Client: How does a nanobody grip a largely helical site that mixes charged and polar side chains with small nonpolar patches? My target is a bacterial WGR domain-containing protein, possibly just one domain of it.

Target: MRMWMVPPETMCRQHLLGEHVELHMFVGTIKKGRGIDGFLEQRILEPFAIEQRHEALVAEMTRRGYNHKSPLYSPALPLKLKQVTVDAKASLTKLLRRCPECSALHSKIEKQ

Starting nanobody: QVQLQESGGGLVQAGGSLRLSCAASAALSSFSYVGWYRQAPGKERAAAAAAFYNGGTWAADSVKGRFTISRDNAKNTVYLQMNSLKPEDTAVYYCAARLRGSIDDPYWGQGTQVTVSS

Co-folded model of the target and the binder:
Amino acid sequence: MRMWMVPPETMCRQHLLGEHVELHMFVGTIKKGRGIDGFLEQRILEPFAIEQRHEALVAEMTRRGYNHKSPLYSPALPLKLKQVTVDAKASLTKLLRRCPECSALHSKIEKQ
Amino acid sequence: QVQLQESGGGLVQAGGSLRLSCAASAALSSFSYVGWYRQAPGKERAAAAAAFYNGGTWAADSVKGRFTISRDNAKNTVYLQMNSLKPEDTAVYYCAARLRGSIDDPYWGQGTQVTVSS
Repeated sequence: MRMWMVPPETMCRQHLLGEHVELHMFVGTIKKGRGIDGFLEQRILEPFAIEQRHEALVAEMTRRGYNHKSPLYSPALPLKLKQVTVDAKASLTKLLRRCPECSALHSKIEKQ
Repeated sequence: QVQLQESGGGLVQAGGSLRLSCAASAALSSFSYVGWYRQAPGKERAAAAAAFYNGGTWAADSVKGRFTISRDNAKNTVYLQMNSLKPEDTAVYYCAARLRGSIDDPYWGQGTQVTVSS
């Protein structure tokens, strides 16, 4: 469960839809008051970016013709969490190492 | 429920060649990709090469021009031809396959050791 924060057009269907689902899971975790420190420490959750990231994922899903019906509204967050960011360069490196489909998409975009 | 069986690993001198095989328990057309990952000692598992449902292939920059992936649909088998092997290619090589349309992680084989001596 993580936010990738990489350009959605580089993500294969599995990772694109997966992150969309996982954003909803993060909001549910936060609303239930469950611990998120592990995700913050690993830099795989950027709490103040959740709604913007959801919109970016939905825009790419729409462009591809995927259906989506679930709006996402983030709960109130402590302001101290505004400083927590995901390292997008490190995330892209990991994504391309683990996923041949994302790697193929990324290569096509780099050539444009 | 999908089983992948690797074979063809072993010990080879630098500059040599090996061919790995991955036999799947389902038709290759069931997968969005069938590919090879490798994990060197102390490193994370990383994708090396893949054959896609649409007929295309991909290889990581570190192996481009040396590794060639191919398929035999009749045998439900994917091959990795590894040429010009280097000591840094020493790793456990895993076959992986993801079902078409799935958001789940790929299925994994047990792995086969490739050791390249200098």

Consultant: It has to cover the nonpolar patches while finding partners for the polar groups it buries. All structures and binding outcomes here are computed predictions, not measurements. Numbering runs sequentially along each chain, without an antibody scheme.

At the start, the binder's Tyr33 (CDR1), Phe52 and Trp58 (CDR2) surround target Pro100. The framework meets target Arg97 and Arg98, while CDR3 reaches target Gln14. Each mutant is compared with the reference, the best design so far.

Client: How should I103L+D104Y, in CDR3, rank against the starting design?

Consultant: Above it in predicted binding, so it becomes the reference. Binder Leu103 keeps isoleucine's packing on target Gln14 but loses a backbone hydrogen bond there and the contact with target Leu17. Binder Asp104 only grazes Gln14, and Tyr104 finds no steady partner. These contacts don't explain the gain, and neither change can be credited alone.

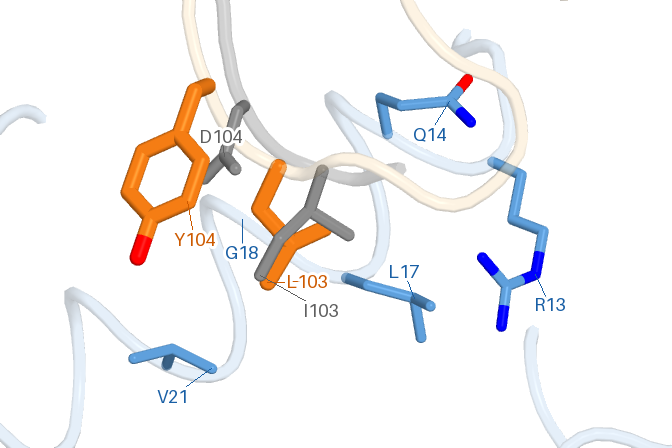
I103L+D104Y near target Arg13, Gln14 and Leu17, with old side chains gray, new ones orange and target residues blue. Only one of the repeated predictions is pictured each time, with dashes for its possible hydrogen bonds; some don't hold up in repeat predictions, and the text doesn't count them.

Client: What does W58Y do to binding strength?

Consultant: Predicted strength falls sharply. Binder Trp58 lies against target Pro100, Ser103 and Ala104, whereas the tyrosine mutant has no reliable placement. The smaller ring probably covers that patch less well.

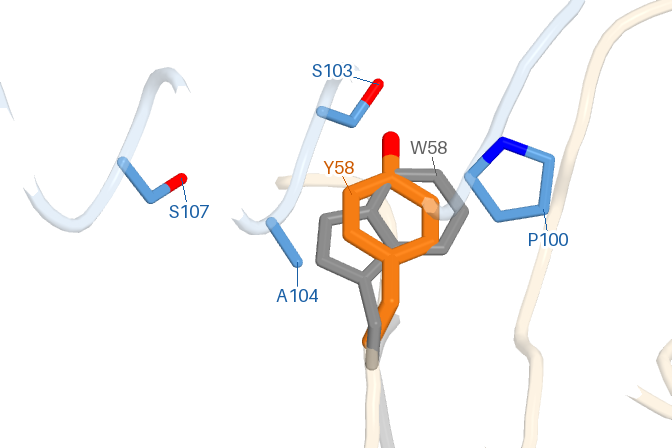
W58Y beside target Pro100, Ser103 and Ala104.

Client: Would Y33L+F52R be a gain or a loss?

Consultant: A large predicted loss, with no trustworthy binding geometry. Both original binder rings rest on target Pro100 and Glu101, and Phe52 also reaches target Ala104. Aromatic faces suit proline's ring, so removing them plausibly hurts, though their separate costs are unknown.

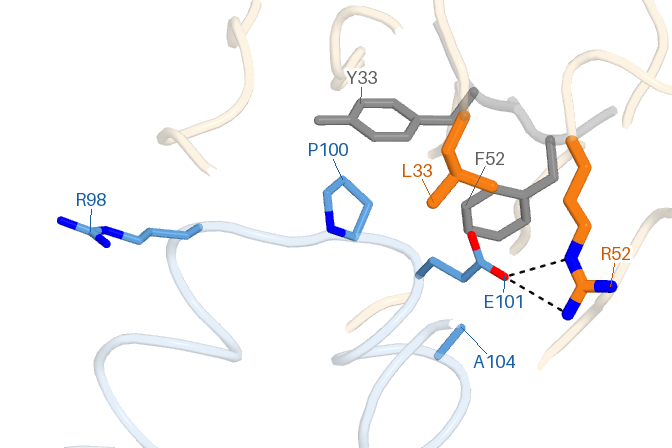
Y33L+F52R with target Arg98, Pro100, Glu101 and Ala104.

Client: Where does S102G, in CDR3, stand?

Consultant: Ahead in the predictions, and it is carried forward. Binder Ser102 hardly meets target Gln14, but Gly102 hydrogen-bonds to it through the backbone. The binder's Ser32 and Leu99 backbone also gain bonds to Gln14, and its Tyr104 reaches target Trp4. Some packing goes: binder Tyr33 on target Glu101, and binder Leu103 on Gln14. Glycine's flexibility may let the loop settle around the glutamine.

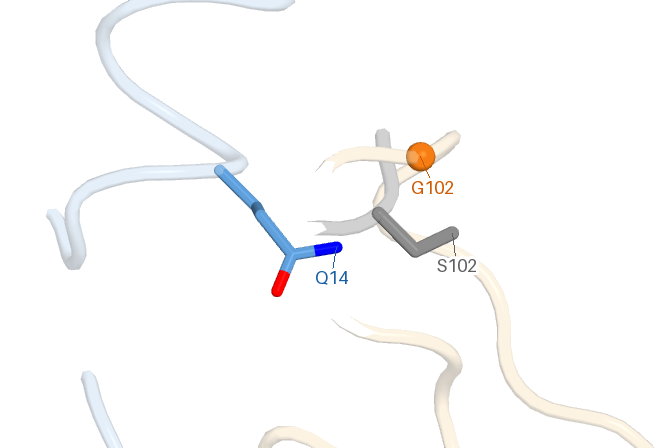
S102G beside target Gln14.

Client: Is F52G+L99M predicted to be an improvement?

Consultant: No, a long step backward, leaving the complex uncertain. Glycine strips away the binder ring covering target Pro100, Glu101 and Ala104. Binder Leu99 bonds to target Gln14 through its backbone, which methionine also has, so I suspect the missing ring, though it isn't tested alone.

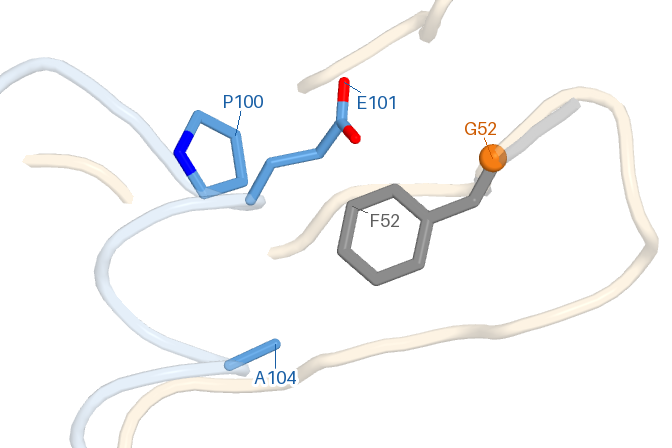
F52G laid onto the earlier design's pose, with target Pro100, Glu101 and Ala104.

Client: With G101Y+G102N, should we expect the binder to improve?

Consultant: No, expect a steep decline. Binder Gly101 just brushes target Gln14, and Gly102 bonds to it. The mutant has no convincing pose, perhaps because side chains crowd or stiffen this CDR3 turn.

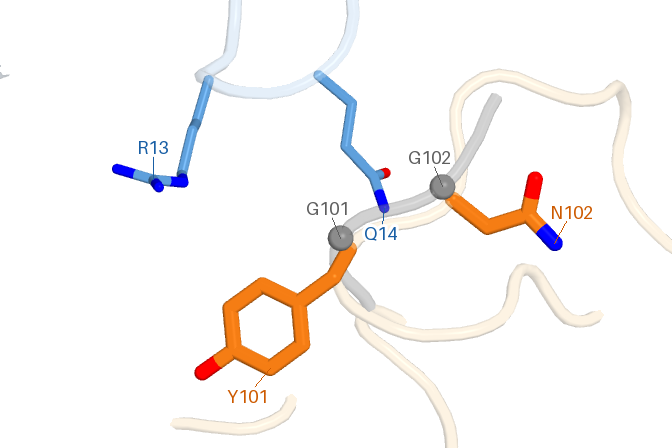
G101Y+G102N near target Arg13 and Gln14.

Client: How should L99Y+L103A rank?

Consultant: Above the reference in modelled binding, and both changes stay. Both binder positions keep their backbone bonds to target Gln14. Binder Tyr33 regains target Glu101, while binder Arg98 loses its hydrogen bond to Gln14. Neither new side chain has a direct contact to explain the gain, so the pair may act through loop shape.

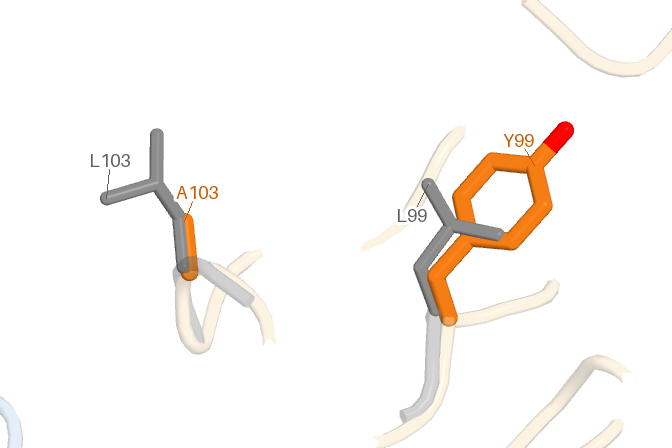
L99Y+L103A, with no target residue close enough to be drawn.

Client: What is the impact of G101R+Y104G?

Consultant: Binding is predicted to weaken greatly. In the current reference, binder Tyr104 hydrogen-bonds to target Trp4 and Glu22 and nestles against both, along with target Gln14, His15 and Gly18. Glycine would empty that pocket, while arginine adds bulk where binder Gly101 skims Gln14. Either may contribute, and no dependable pose emerges.

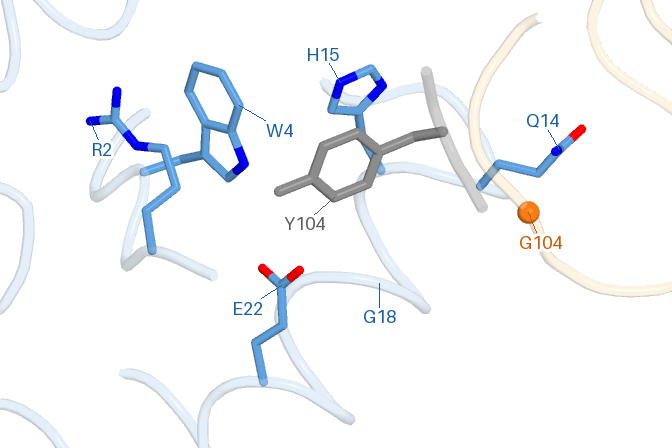
Y104G laid onto the earlier design's pose, with target Trp4, Gln14, His15, Gly18 and Glu22.

Client: Is W58Y+Y104K a gain or a loss?

Consultant: A predicted loss. Binder Tyr58 keeps target Pro100 and Ser103 but misses Ala104. Binder Lys104 touches target Gln14 and His15 and forms a salt bridge with Glu22, yet gives up Trp4 and Gly18. The binder also gains Ala47 packing on Pro100 and an Arg98 bond to Gln14, apparently not enough to compensate. A pose survives here, so Tyr58 does not always disrupt the complex.

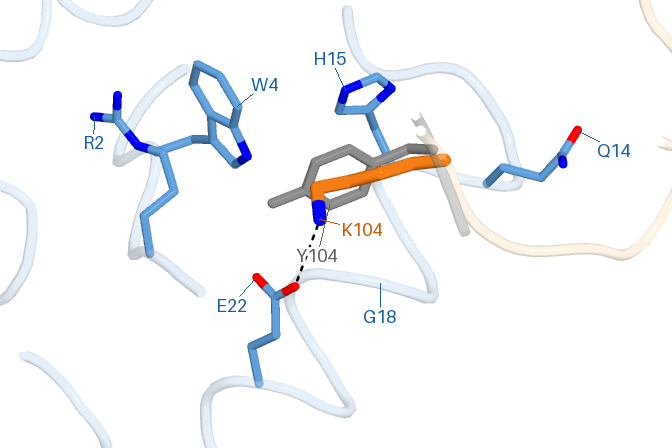
Y104K among target Trp4, Gln14, His15, Gly18 and Glu22.

Client: Where does R98G+Y104L stand relative to the reference?

Consultant: Far behind in predicted binding, without a credible docking arrangement. Binder Arg98 lies against target Gln14 and forms a salt bridge with target Glu101, neither of which glycine can reproduce. Leucine at binder position 104 lacks tyrosine's flat ring and hydroxyl. Both removals could matter.

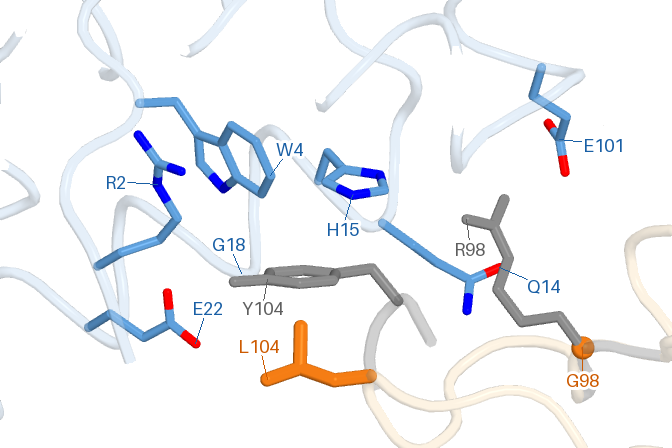
R98G+Y104L laid onto the earlier design's pose, with target Trp4, Gln14, Glu22 and Glu101.

Client: Is W58F+G101T predicted to improve on the reference?

Consultant: No, it is a step back. Binder Phe58 holds target Pro100 and Ser103 but, like tyrosine, falls short of Ala104, suggesting that tryptophan's reach matters. Binder Thr101 grazes target Gln14 as glycine does. Binder Arg98 regains its bond to Gln14, while Tyr104 loses packing on target Glu22, so the cost may be shared.

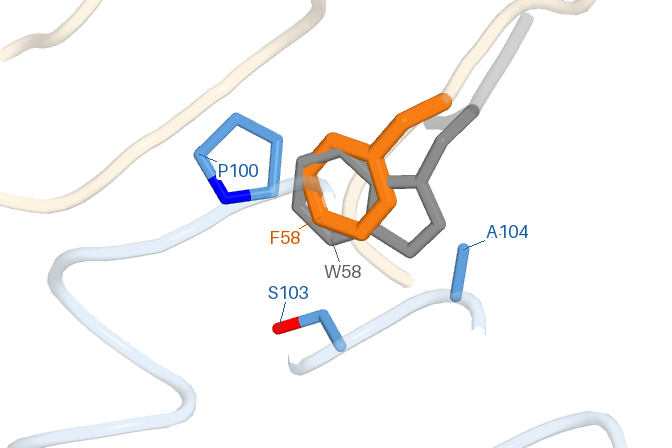
W58F against target Pro100, Ser103 and Ala104.

Client: Should we expect better binding from R98Y+D105W?

Consultant: No, expect much weaker binding. Binder Arg98 pairs with target Glu101, and binder Asp105 with the target's own Arg98. Two neutral aromatics remove both salt bridges and add bulk, which may be why the mutant cannot be placed reliably.

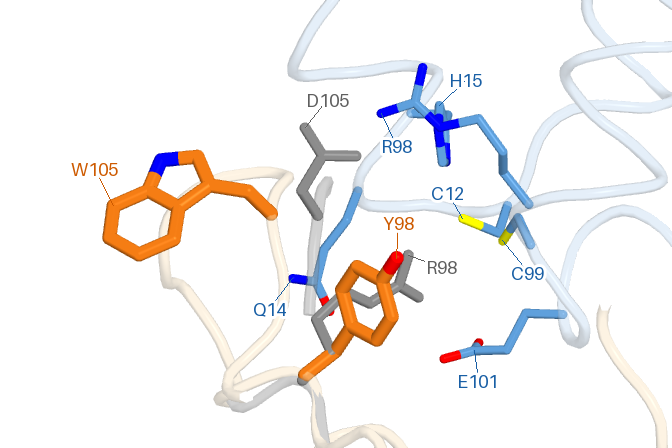
R98Y+D105W laid onto the earlier design's pose, with target Gln14, Arg98 and Glu101.

Client: How does Y104F rank?

Consultant: Below the reference, by prediction. Binder Phe104 still fits against target Gln14, His15, Gly18 and Glu22, and binder Arg98 gains a bond to Gln14. But the hydrogen bonds to target Trp4 and Glu22 vanish, along with the Trp4 packing. Only a hydroxyl differs, which argues that this pocket rewards a polar tip on the ring.

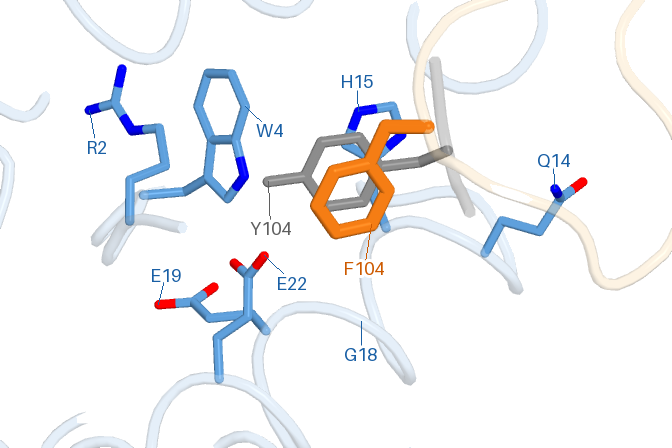
Y104F among target Trp4, Gln14, His15, Gly18 and Glu22.

Client: How does Y99R+D105K affect binding strength?

Consultant: Computed strength decreases. Binder Arg99 preserves the backbone bond to target Gln14, but Lys105 has no lasting contact, where aspartate pairs with target Arg98. Like charges may repel there. Binder Tyr104 also loses target Trp4 and its packing on Glu22, although binder Ala47 gains target Pro100.

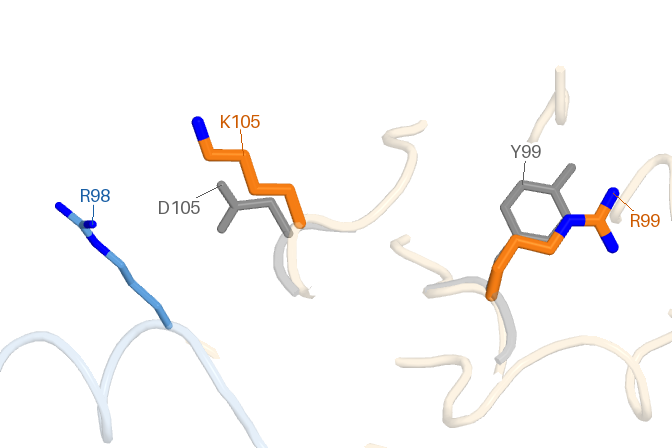
Y99R+D105K near target Arg98.

Client: Would Y33L+Y99N bring a gain or a loss?

Consultant: A heavy predicted loss, with the pose unresolved. Leucine again replaces the binder ring on target Pro100 and Glu101. Asparagine could in principle keep binder position 99's backbone bond to target Gln14, so Tyr33 is the likelier cause, though not isolated here.

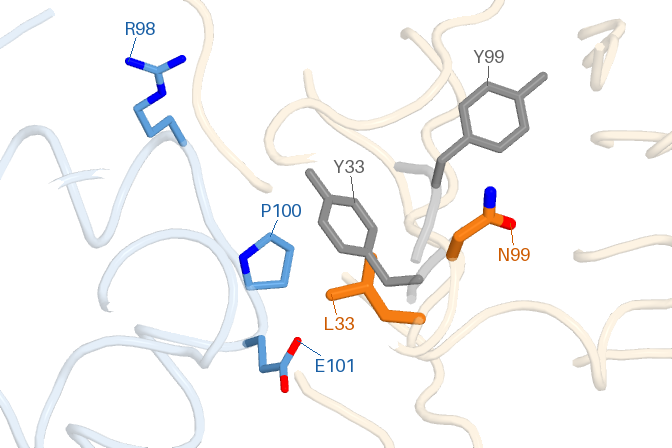
Y33L+Y99N with target Arg98, Pro100 and Glu101.

Client: Where does Y33G stand?

Consultant: Far behind in the predictions, with no well-defined complex. This single change removes the binder side chain covering target Pro100 and Glu101, which is direct support for the importance of Tyr33.

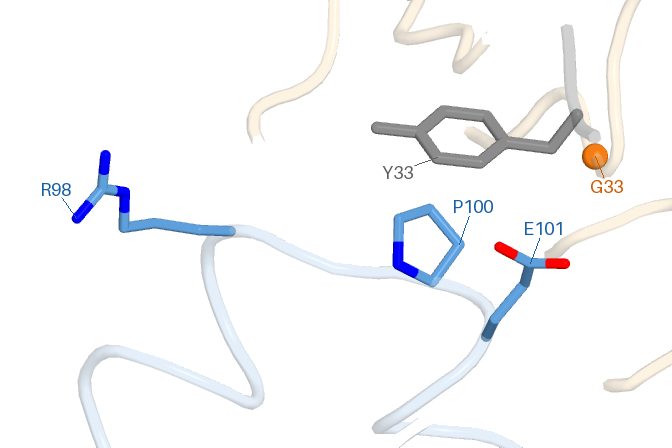
Y33G beside target Arg98, Pro100 and Glu101.

Client: Is Y33W+Y104F predicted to be an improvement?

Consultant: No, a major setback, and its placement is uncertain. Phe104 lacks the binder hydroxyl that bonds to target Trp4 and Glu22, but costs less by itself. Trp33 therefore seems to add harm, perhaps fitting poorly against target Pro100 and Glu101.

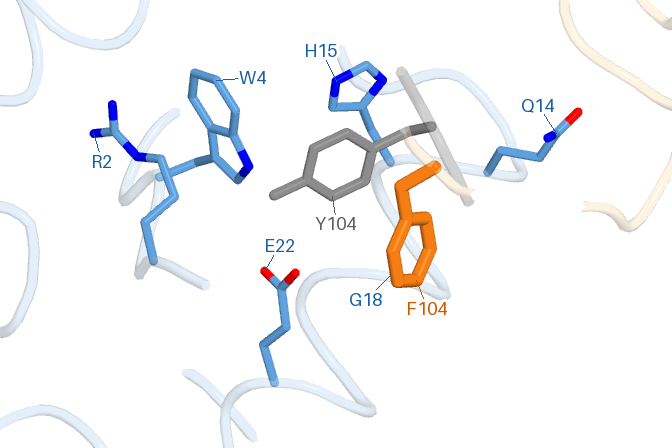
Y104F laid onto the earlier design's pose, with target Trp4, His15 and Glu22.

Client: If we introduce G102F, should we expect improvement?

Consultant: No, expect a decline. Binder Phe102 reaches target Leu17 and binder Ala47 gains target Pro100. However, glycine's backbone bond to target Gln14 disappears, as does binder Tyr104's bond to target Trp4. The extra nonpolar contact seems a poor trade for those hydrogen bonds.

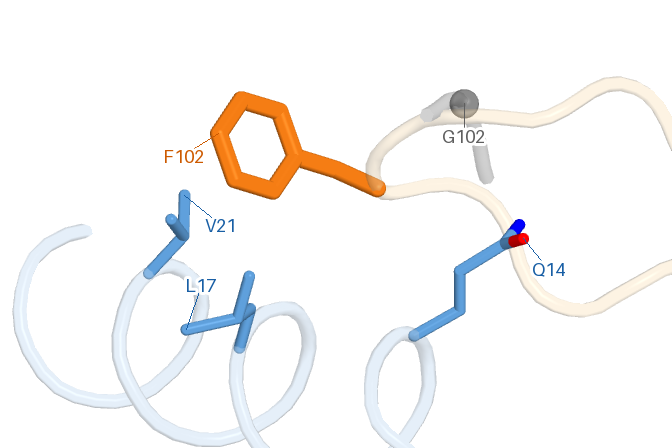
G102F near target Gln14, Leu17 and Val21.

Client: Which design comes out best overall?

Consultant: The one carrying L99Y+S102G+I103A+D104Y relative to the start, all in CDR3. Its predicted binding is far better, and its modelled interface is confident.

Final nanobody: QVQLQESGGGLVQAGGSLRLSCAASAALSSFSYVGWYRQAPGKERAAAAAAFYNGGTWAADSVKGRFTISRDNAKNTVYLQMNSLKPEDTAVYYCAARYRGGAYDPYWGQGTQVTVSS

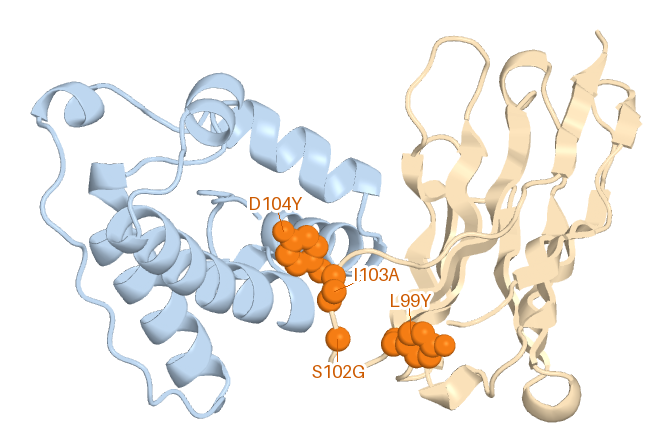
The whole final complex, with the target pale blue, the binder pale orange and side chains that differ from the start as orange spheres.

Client: So what does this target want from a binder?

Consultant: The predictions favor an aromatic cluster around target Pro100: binder Tyr33, Phe52 and the broad ring of Trp58. They favor binder Tyr104, whose ring covers target His15 and Gly18 while its hydroxyl suits Trp4 and Glu22.

Target Gln14 is best served by hydrogen bonds from binder Ser32 and the backbone at 99, 102 and 103, with glycine at 102. Tyr99 and Ala103 are favored as a pair. Complementary charges are worth keeping too: binder Arg98 with target Glu101, binder Asp105 with target Arg98, and the untested framework Glu44 with target Arg97.

On the binder, the predictions argue against shrinking the aromatic cluster, enlarging Tyr33, removing Tyr104's hydroxyl, adding bulk to the glycine turn at 101 and 102, or giving up those charge pairs.